Target, Neurocan core from Paramuricea clavata (possibly one domain of it): MCYIVGNKTSHDYLTWPEAEKKCQRIGNNGHLVSIHSQSQQNFIRSLQRRRESIPMWIGLNDLGTEANYKWTDESTYNYSNWASGQPDNYFRKEDCIHLVVGTGTWNDNNCHENKYSYICKAYNGMCIYAPLFIFKILHII

Starting antibody Fv: VH: QVQLQESGPGLVKPSQTLSLTCTVSAYSDTDNVTDNWIRQHPGKGLEWIGYINDFGYTNYNPSLKSRVTISRDTSKNQFSLKLSSVTAADTAVYYCARFNIYYTSDSWGQGTTLTVSS VL: DIQMTQSPSSLSASVGDRVTITCRASQNIYYYLAWYQQKPGKVPKPLIYSASKLYSGVPSRFSGSGSGTDFTLTISSLQPEDVATYFCHQDQRSPFTFGAGTKLELK

Computed backbone of the complex, before any changes:
């Protein structure tokens, strides 16, 4: 399993549906990332630090049934890392989940009106450096 | 405006390999697109065959996966479909199409008719 | 595979009529539904994306609605140039699939 982080430029900031669509088309069984443990959360936080100026979409959403959160990859929702006071469905029906800048905790937001960076996961037989931007990021690590 | 044009034979004999090429006549950013093959059987709906993306990753309709190869020649701004072991059931109009994730433009070729006949 | 069921398979309507075409997905596809228009001898032309959003240049008489599994394309006042076959298309999950089409004719 390999992880793909959105490019640094605002041209690669996407709505949640655009981000999930891109993740699905990058590689085998691609999706926005799912998170199932504190150790995985810590790893994802380390990837997020490359994009500290903008929130990052993850695969959690309640688009199928309001307040029933599911991962796009259909994995079990068995771990959470919500920011304090979240999720807050007070003004929204269609909530998609992003990492909060600076903390990596989870916040819900409108899926269609916000453009953020993103983290994908995919399988393809090697740890993908997707295009040149992702390769450069991983090389710097 | 991106324009796509299919080329290839109009007639193929059973058991042969169909080979089609799509030429892209204007450059666009391929970072957020898929280059697709789609076919339309006589009097029926559309069937997605597969795509190739910017990195060369391919995704095929499982119903056709054993017979399909999609490839890209970036030096010629072309991508191609090969469909092996064709039968009469493969008779259709074949379209190439470039879809993007932003939904700001989808581009289709004009279509090319393939007939499989002895 | 996600099956897309369109209804009706064909219909006739008069200029000025409100026309409604439906599409049902066999599984939840959220908002990943598009509508295409195909005139005889022509390539499919995109009309609607993300269930309800118009492509640039599409007349405002076209609208889309729905989410999840049930979707509707509406033409508020039919024009002669709207005679075509209409397809829904899901791109939520591979293999990407199309409805069988709805043939719209003038009375």
């Amino acid at each position: 399993m390999c992880y793909i982080v959105g490019n640094k430029t605002s041209h690669d900031y996407l709505t949640w549906p655009e981000a999930e669509k891109k993740c699905q088309r990058i590689g085998n069984n691609g999706h926005l990332v799912s998170i199932h443990s504190q150790s995985q959360q810590n790893f994802i936080r380390s990837l997020q630090r490359r994009r500290e100026s903008i929130p990052m979409w993850i695969g959690l959403n309640d688009l199928g049934t309001e307040a029933n959160y599911k991962w796009t990859d259909e994995s079990t929702y068995n771990y959470s890392n919500w920011a304090s006071g979240q999720p807050d469905n007070y003004f929204r029906k269609e909530d998609c989940i992003h990492l909060v800048v600076g903390t990596g905790t989870w916040n819900d937001n409108n899926c269609h009106e916000n453009k953020y960076s993103y983290i994908c996961k995919a399988y393809n037989g090697m740890c993908i450096y997707a295009p040149l931007f992702i390769f450069k990021i991983l090389h710097i690590i | 405006q991106v324009q796509l044009q299919e080329s290839g034979p109009g007639l193929v004999k059973p058991s042969q390999t169909l080979s089609l090429t799509c030429t892209v006549s204007a450059y666009s950013d391929t970072d957020n697109v898929t280059d697709n093959w789609i076919r339309q059987h006589p009097g029926k709906g559309l069937e997605w065959i597969g795509y190739i993306n910017d990195f060369g990753y391919t995704n095929y309709n499982p119903s056709l996966k054993s017979r399909v190869t999609i490839s890209r020649d970036t030096s010629k701004n072309q991508f191609s479909l090969k469909l092996s072991s064709v039968t009469a059931a493969d008779t259709a109009v074949y379209y190439c199409a470039r879809f993007n994730i932003y939904y700001t433009s989808d581009s289709w070729g004009q279509g090319t008719t393939l007939t499989v006949s002895s | 595979d996600i099956q897309m069921t369109q209804s009706p398979s064909s219909l006739s309507a008069s200029v000025g009529d409100r026309v409604t075409i439906t599409c049902r997905a066999s599984q939840n596809i959220y908002y990943y539904l598009a509508w295409y228009q195909q005139k005889p001898g022509k390539v499919p032309k995109p009309l609607i994306y993300s269930a309800s959003k118009l492509y640039s240049g599409v007349p405002s008489r076209f609208s889309g609605s729905g989410s999840g599994t049930d979707f509707t394309l509406t033409i508020s006042s039919l024009q002669p140039e709207d005679v075509a076959t209409y397809f829904c298309h899901q791109d939520q999950r591979s293999p990407f699939t199309f409805g069988a089409g709805t043939k719209l004719e003038l009375k």

The site centres on the target's helical stretch from P17 to I26, rich in charged side chains, and the loops nearby. Binder residues carry H: (heavy) or L: (light) and are numbered sequentially along each chain; unprefixed residues are the target's. All structures and outcomes here are model predictions, and none comes from an experiment. Each step edits the template, the best design so far.

Step 1. The H:Y51V, H:Y103T variant shows far poorer predicted binding, with no reliable pose. In the template, H:Y51 lies against R25 and hydrogen-bonds to its backbone, while H:Y103 packs against and hydrogen-bonds to K21. Both replacements are probably too short to keep those contacts.

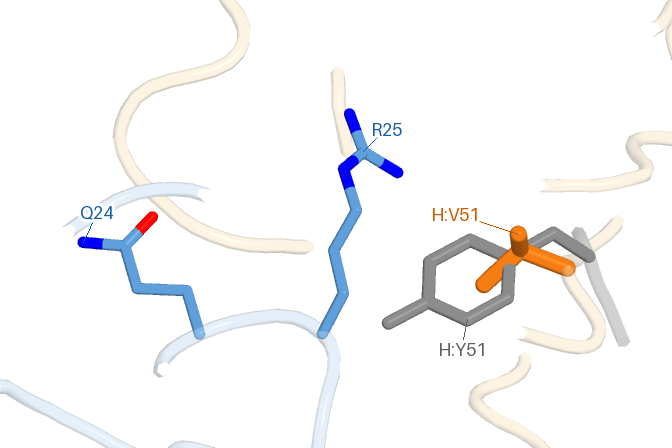
H:Y51V near Q24 and R25, with the old side chain gray, the new one orange and target residues blue. Throughout, dashed lines are the polar contacts of just the one model drawn; the description keeps to bonds found in a majority of the models.

Step 2. With L:Y30L and L:Y32K installed, the binder is predicted to be far inferior, and its placement is uncertain. L:Y30 rests on L63, and L:Y32 rests on P17 and hydrogen-bonds to its backbone. The edits remove both rings and may bring a positive charge unfavorably close to K21.

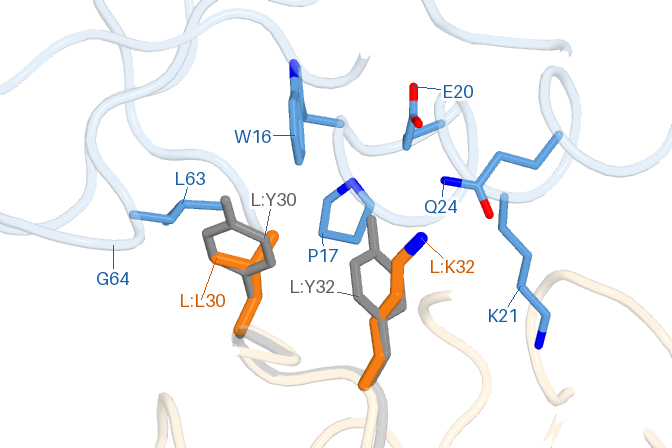
L:Y30L and L:Y32K laid onto the template's pose, near P17, K21 and L63.

Step 3. Should the binder carry H:I101R and L:D91Q, its computed affinity falls sharply, and no convincing pose emerges. H:I101 packs against L14, K21 and K22; L:D91 forms salt bridges with K21 and R25. Adding a positive charge and removing a negative one plausibly clashes with this basic patch.

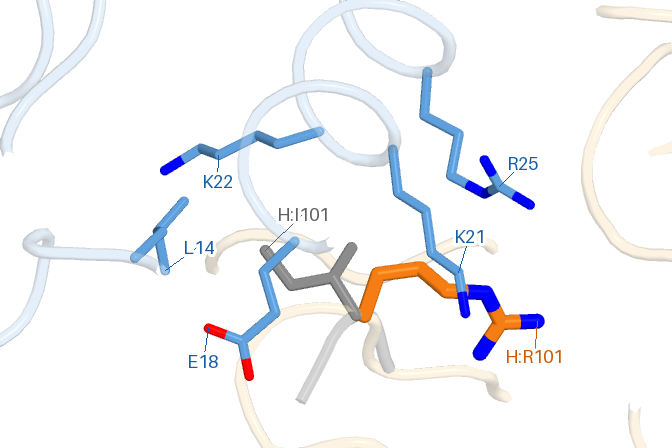
H:I101R laid onto the template's pose, among L14, E18, K21, K22 and R25.

Step 4. The modelled effect of H:D31S with L:Q92Y is improved binding. H:D31 has no stable contact, and serine only grazes I26. Position L:92 trades a backbone hydrogen bond to Q24 for a glancing touch. Elsewhere, H:Y102 gains a hydrogen bond to K22 and H:Y51 loses its bond to R25. These contacts do not clearly explain the gain. Both edits enter the template.

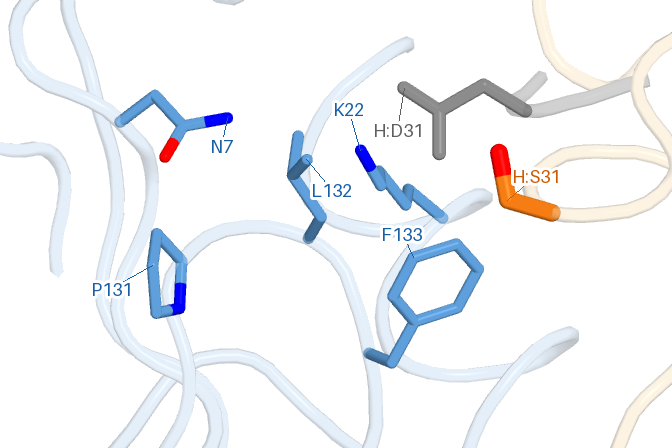
H:D31S, shown with N7, K22, P131, L132 and F133.

Step 5. One would expect the H:T34N, L:N28D variant to bind far more weakly than the template. It has no dependable pose. H:T34 packs against R25, whereas L:N28 only brushes G64. Losing threonine's methyl group may matter, but the two edits cannot be separated.

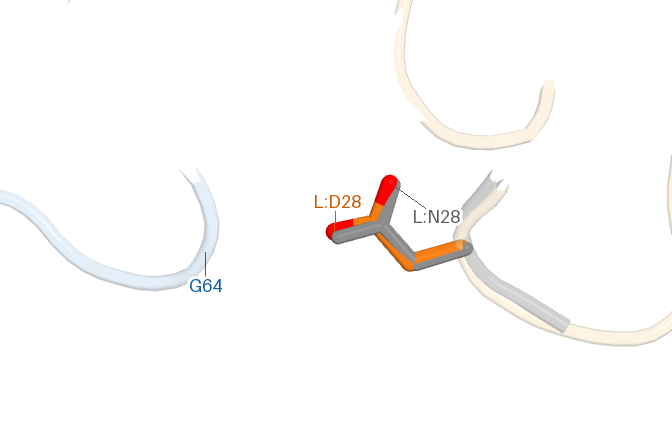
L:N28D laid onto the template's pose, beside G64.

Step 6. In a word, the prediction for H:N32A with L:Y92R is worse. Alanine cannot make the hydrogen bond from H:N32 to K22 and has no lasting contact. Arginine at L:92 skims Q24, as tyrosine does, plus H31 and T72, which seems little compensation.

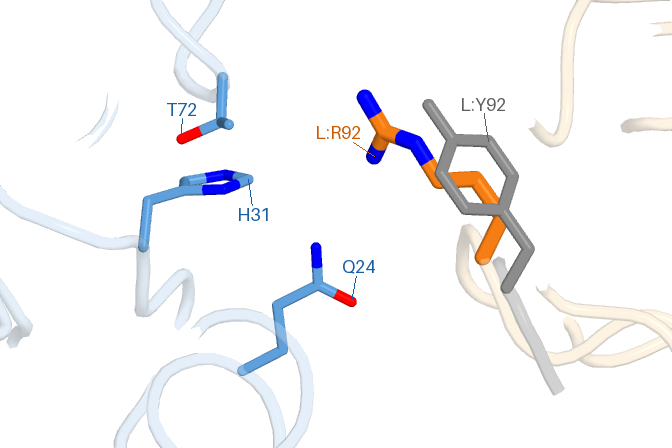
L:Y92R near Q24, H31 and T72.

Step 7. The H:Y103T, L:D91Y variant shows much poorer predicted binding and no trustworthy pose. Both original residues engage K21, H:Y103 by a hydrogen bond and packing, L:D91 by a salt bridge. The lysine probably loses two partners at once.

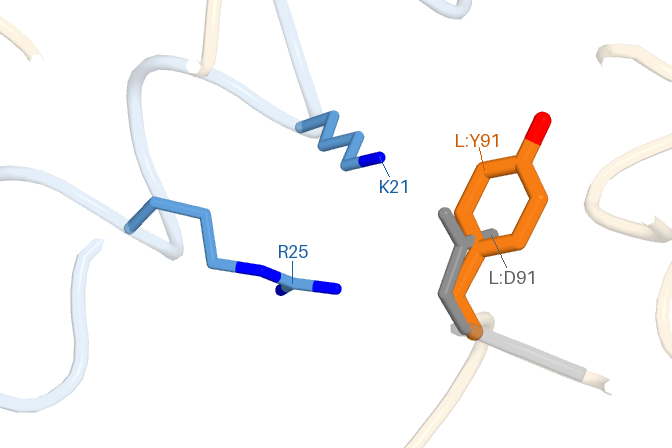
L:D91Y laid onto the template's pose, beside K21 and R25.

Step 8. With H:N53R and L:D91I installed, the model predicts a far inferior binder that it cannot place reliably. H:N53 hydrogen-bonds to the R25 backbone, where a long cation may fit badly. Isoleucine at L:91 cannot form the salt bridge to K21.

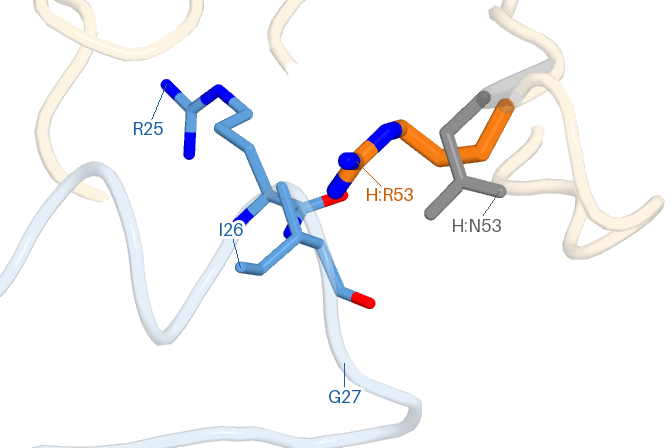
H:N53R laid onto the template's pose, near R25, I26 and G27.

Step 9. Should the binder carry H:N53S and H:Y103D, its predicted affinity rises. Serine keeps the hydrogen bond to the R25 backbone, and aspartate replaces tyrosine's contacts with a salt bridge to K21. H:I101 gains packing on L14 and E18, and H:Y57 on I26, although H:Y102 loses its bond to K22. A second acid on K21 is a plausible cause, though it is not tested alone. Both edits carry forward.

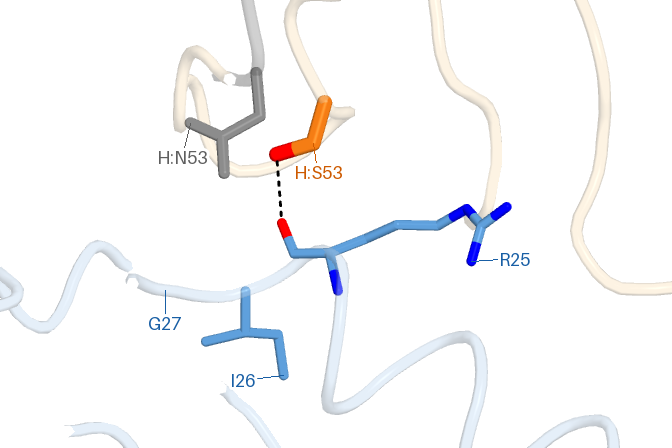
H:N53S near R25, I26 and G27.

Step 10. The computed effect of H:F55L with H:I101M is reduced binding. Leucine keeps phenylalanine's contacts with I26 and I128. Methionine holds K21 and K22 and reaches R25, but gives up L14 and E18, and H:Y102 also leaves E18. Branched isoleucine may fill this spot better.

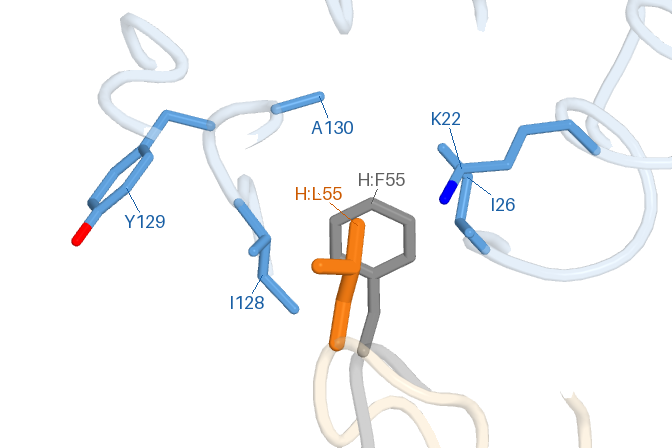
H:F55L near K22, I26 and I128.

Step 11. One would expect the H:F55Y, H:D103R variant to bind more weakly. Tyrosine at H:55 keeps I26 but exchanges I128 for R25. Arginine at H:103 loses the K21 salt bridge and finds no steady partner, consistent with repulsion between like charges.

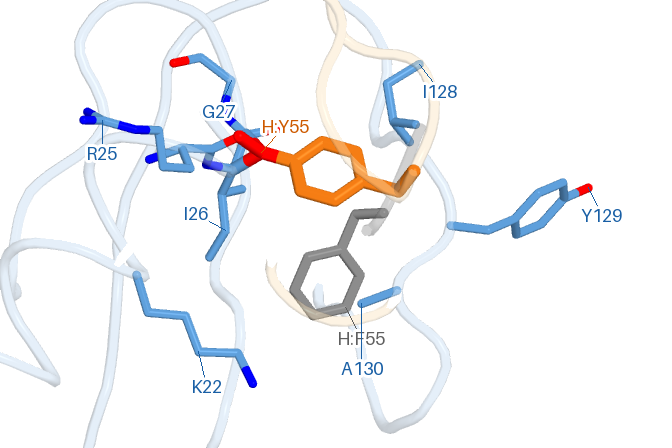
H:F55Y near R25, I26 and I128.

Step 12. Summed up, L:Y30F with L:Y32F is predicted to be worse. The phenylalanines pack more widely: L:F30 adds W16, N61 and T72 to L63, and L:F32 adds W16 and E20 to P17 and K21. However, the hydrogen bond from L:Y32 to the P17 backbone disappears, and H:Y57 leaves I26. Broader contact evidently need not mean a better fit.

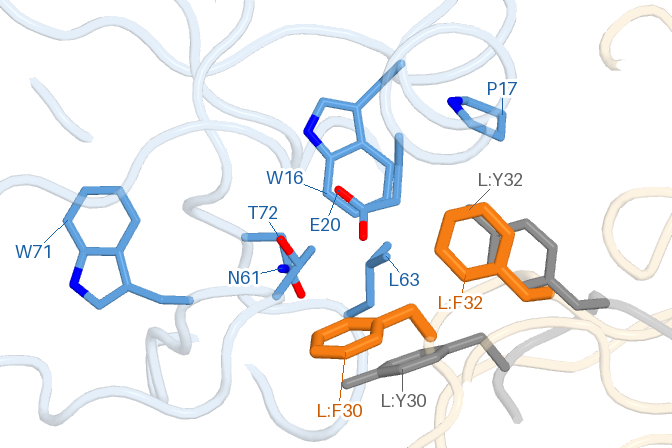
L:Y30F and L:Y32F near W16, P17, E20, L63 and T72.

Step 13. The H:Y102H, L:Y30W variant shows better predicted binding. H:Y102 packs on L14 and E18; histidine lets go of L14 but adds a hydrogen bond to E18. Tryptophan at L:30 leaves L63 and only grazes G64. The new polar contact is the likelier benefit, though neither edit is isolated. Both join the template.

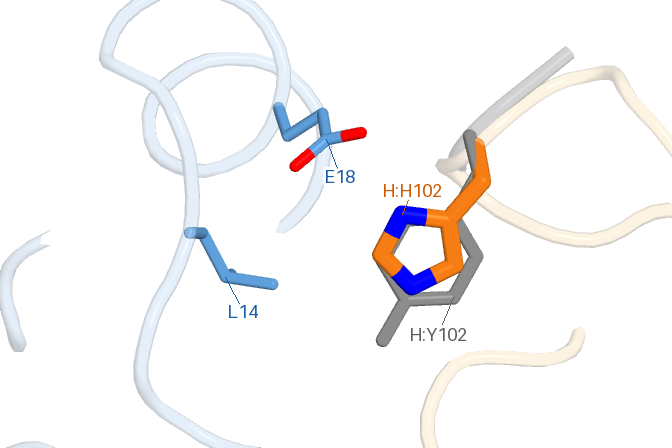
H:Y102H beside L14 and E18.

Step 14. With H:H102F and L:Y32F installed, the binder is predicted to be far inferior. H:F102 packs on L14 and E18 but cannot hydrogen-bond to the glutamate. L:F32 spreads across W16, P17, E20 and K21, where tyrosine now only brushes P17. The pose shifts, H:S31 and H:N32 lose the template's contacts with H11, and H:Y51 loses its regained bond to R25.

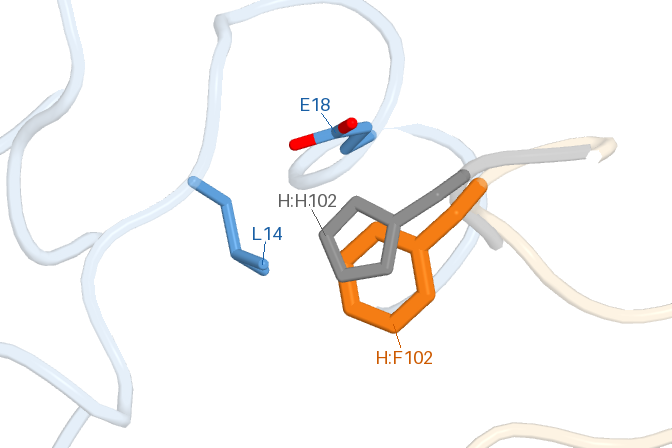
H:H102F next to L14 and E18.

Step 15. Should the binder carry H:H102F and L:F96Y, its computed affinity drops steeply. Tyrosine at L:96 adds a hydrogen bond to its packing on R25, and other light-chain contacts grow. Yet the E18 bond, the H11 contacts and the H:Y51 bond vanish again. The repeated losses point toward the shared edit, H:H102F.

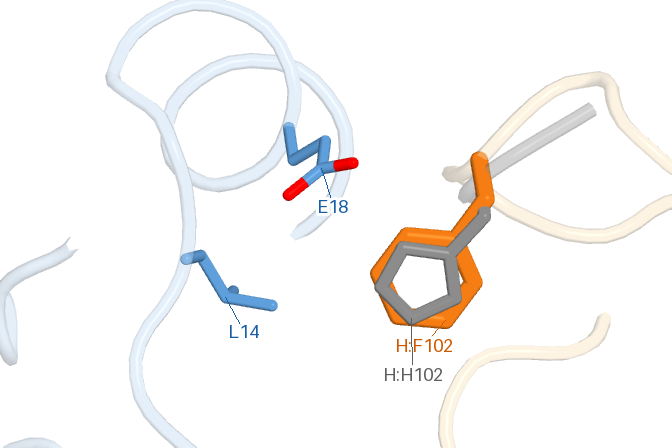
H:H102F with L14 and E18.

Step 16. The modelled effect of H:I101L with L:F96Y is greatly reduced binding. Leucine keeps K21 and K22 but loses L14 and E18, and L:Y96 simply packs on R25, as phenylalanine does. Neighbouring H:H102 moves from E18 to L14, and H:S31 stops packing on H11. Isoleucine's shape may help position CDR-H3, though L:F96Y could also contribute.

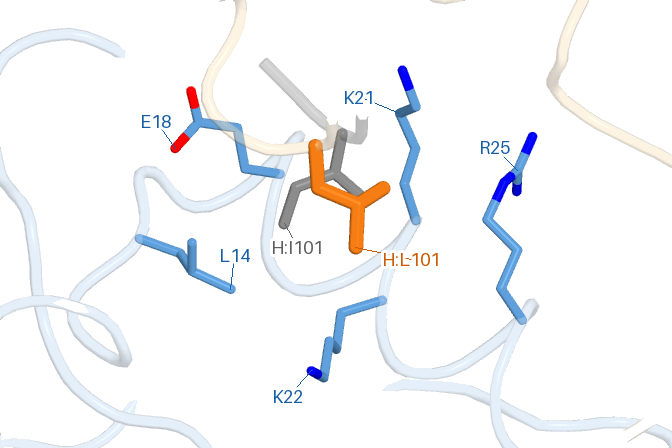
H:I101L among L14, E18, K21, K22 and R25.

The best design overall is the template from step 13, carrying H:D31S, H:N53S, H:Y102H, H:Y103D, L:Y30W and L:Q92Y. It is predicted to bind far better than the start, with moderate confidence in the interface.

Final design: VH: QVQLQESGPGLVKPSQTLSLTCTVSAYSDTSNVTDNWIRQHPGKGLEWIGYISDFGYTNYNPSLKSRVTISRDTSKNQFSLKLSSVTAADTAVYYCARFNIHDTSDSWGQGTTLTVSS VL: DIQMTQSPSSLSASVGDRVTITCRASQNIWYYLAWYQQKPGKVPKPLIYSASKLYSGVPSRFSGSGSGTDFTLTISSLQPEDVATYFCHQDYRSPFTFGAGTKLELK

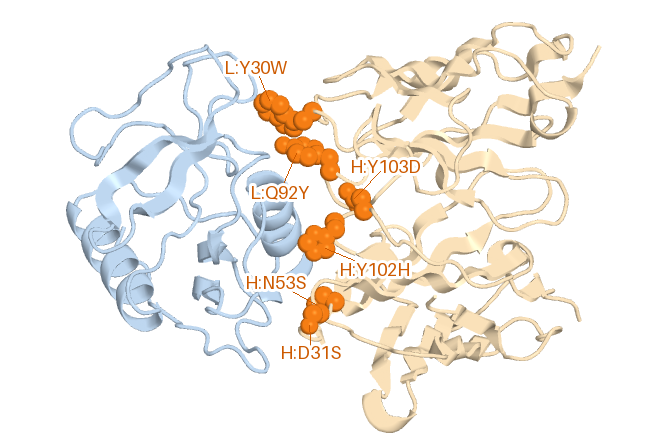
The whole final complex, with the target pale blue, the binder pale orange and side chains that differ from the start as orange spheres.

The predictions favor acids facing the target's basic residues: L:D91 and H:D103 on K21, and H:D54 on K22. L:R93 supplies the opposite charge for E74. They favor isoleucine at H:101, spanning L14, E18, K21 and K22, beside a histidine at H:102 that hydrogen-bonds to E18. Small polar residues suit the edge, where H:S31 and H:N32 bond to H11 and H:N32 also bonds to K22. R25 is held by H:T34 and the rings of H:Y51 and L:F96, while H:S53, H:F55 and H:Y57 cover I26.

The predictions disfavor replacing L:D91, placing positive charges near K21 and R25, swapping H:I101 for leucine or methionine, and putting phenylalanine at H:102 or L:32, even when packing broadens. Because every edit comes with a partner, these preferences remain inferences, best supported where they recur across steps.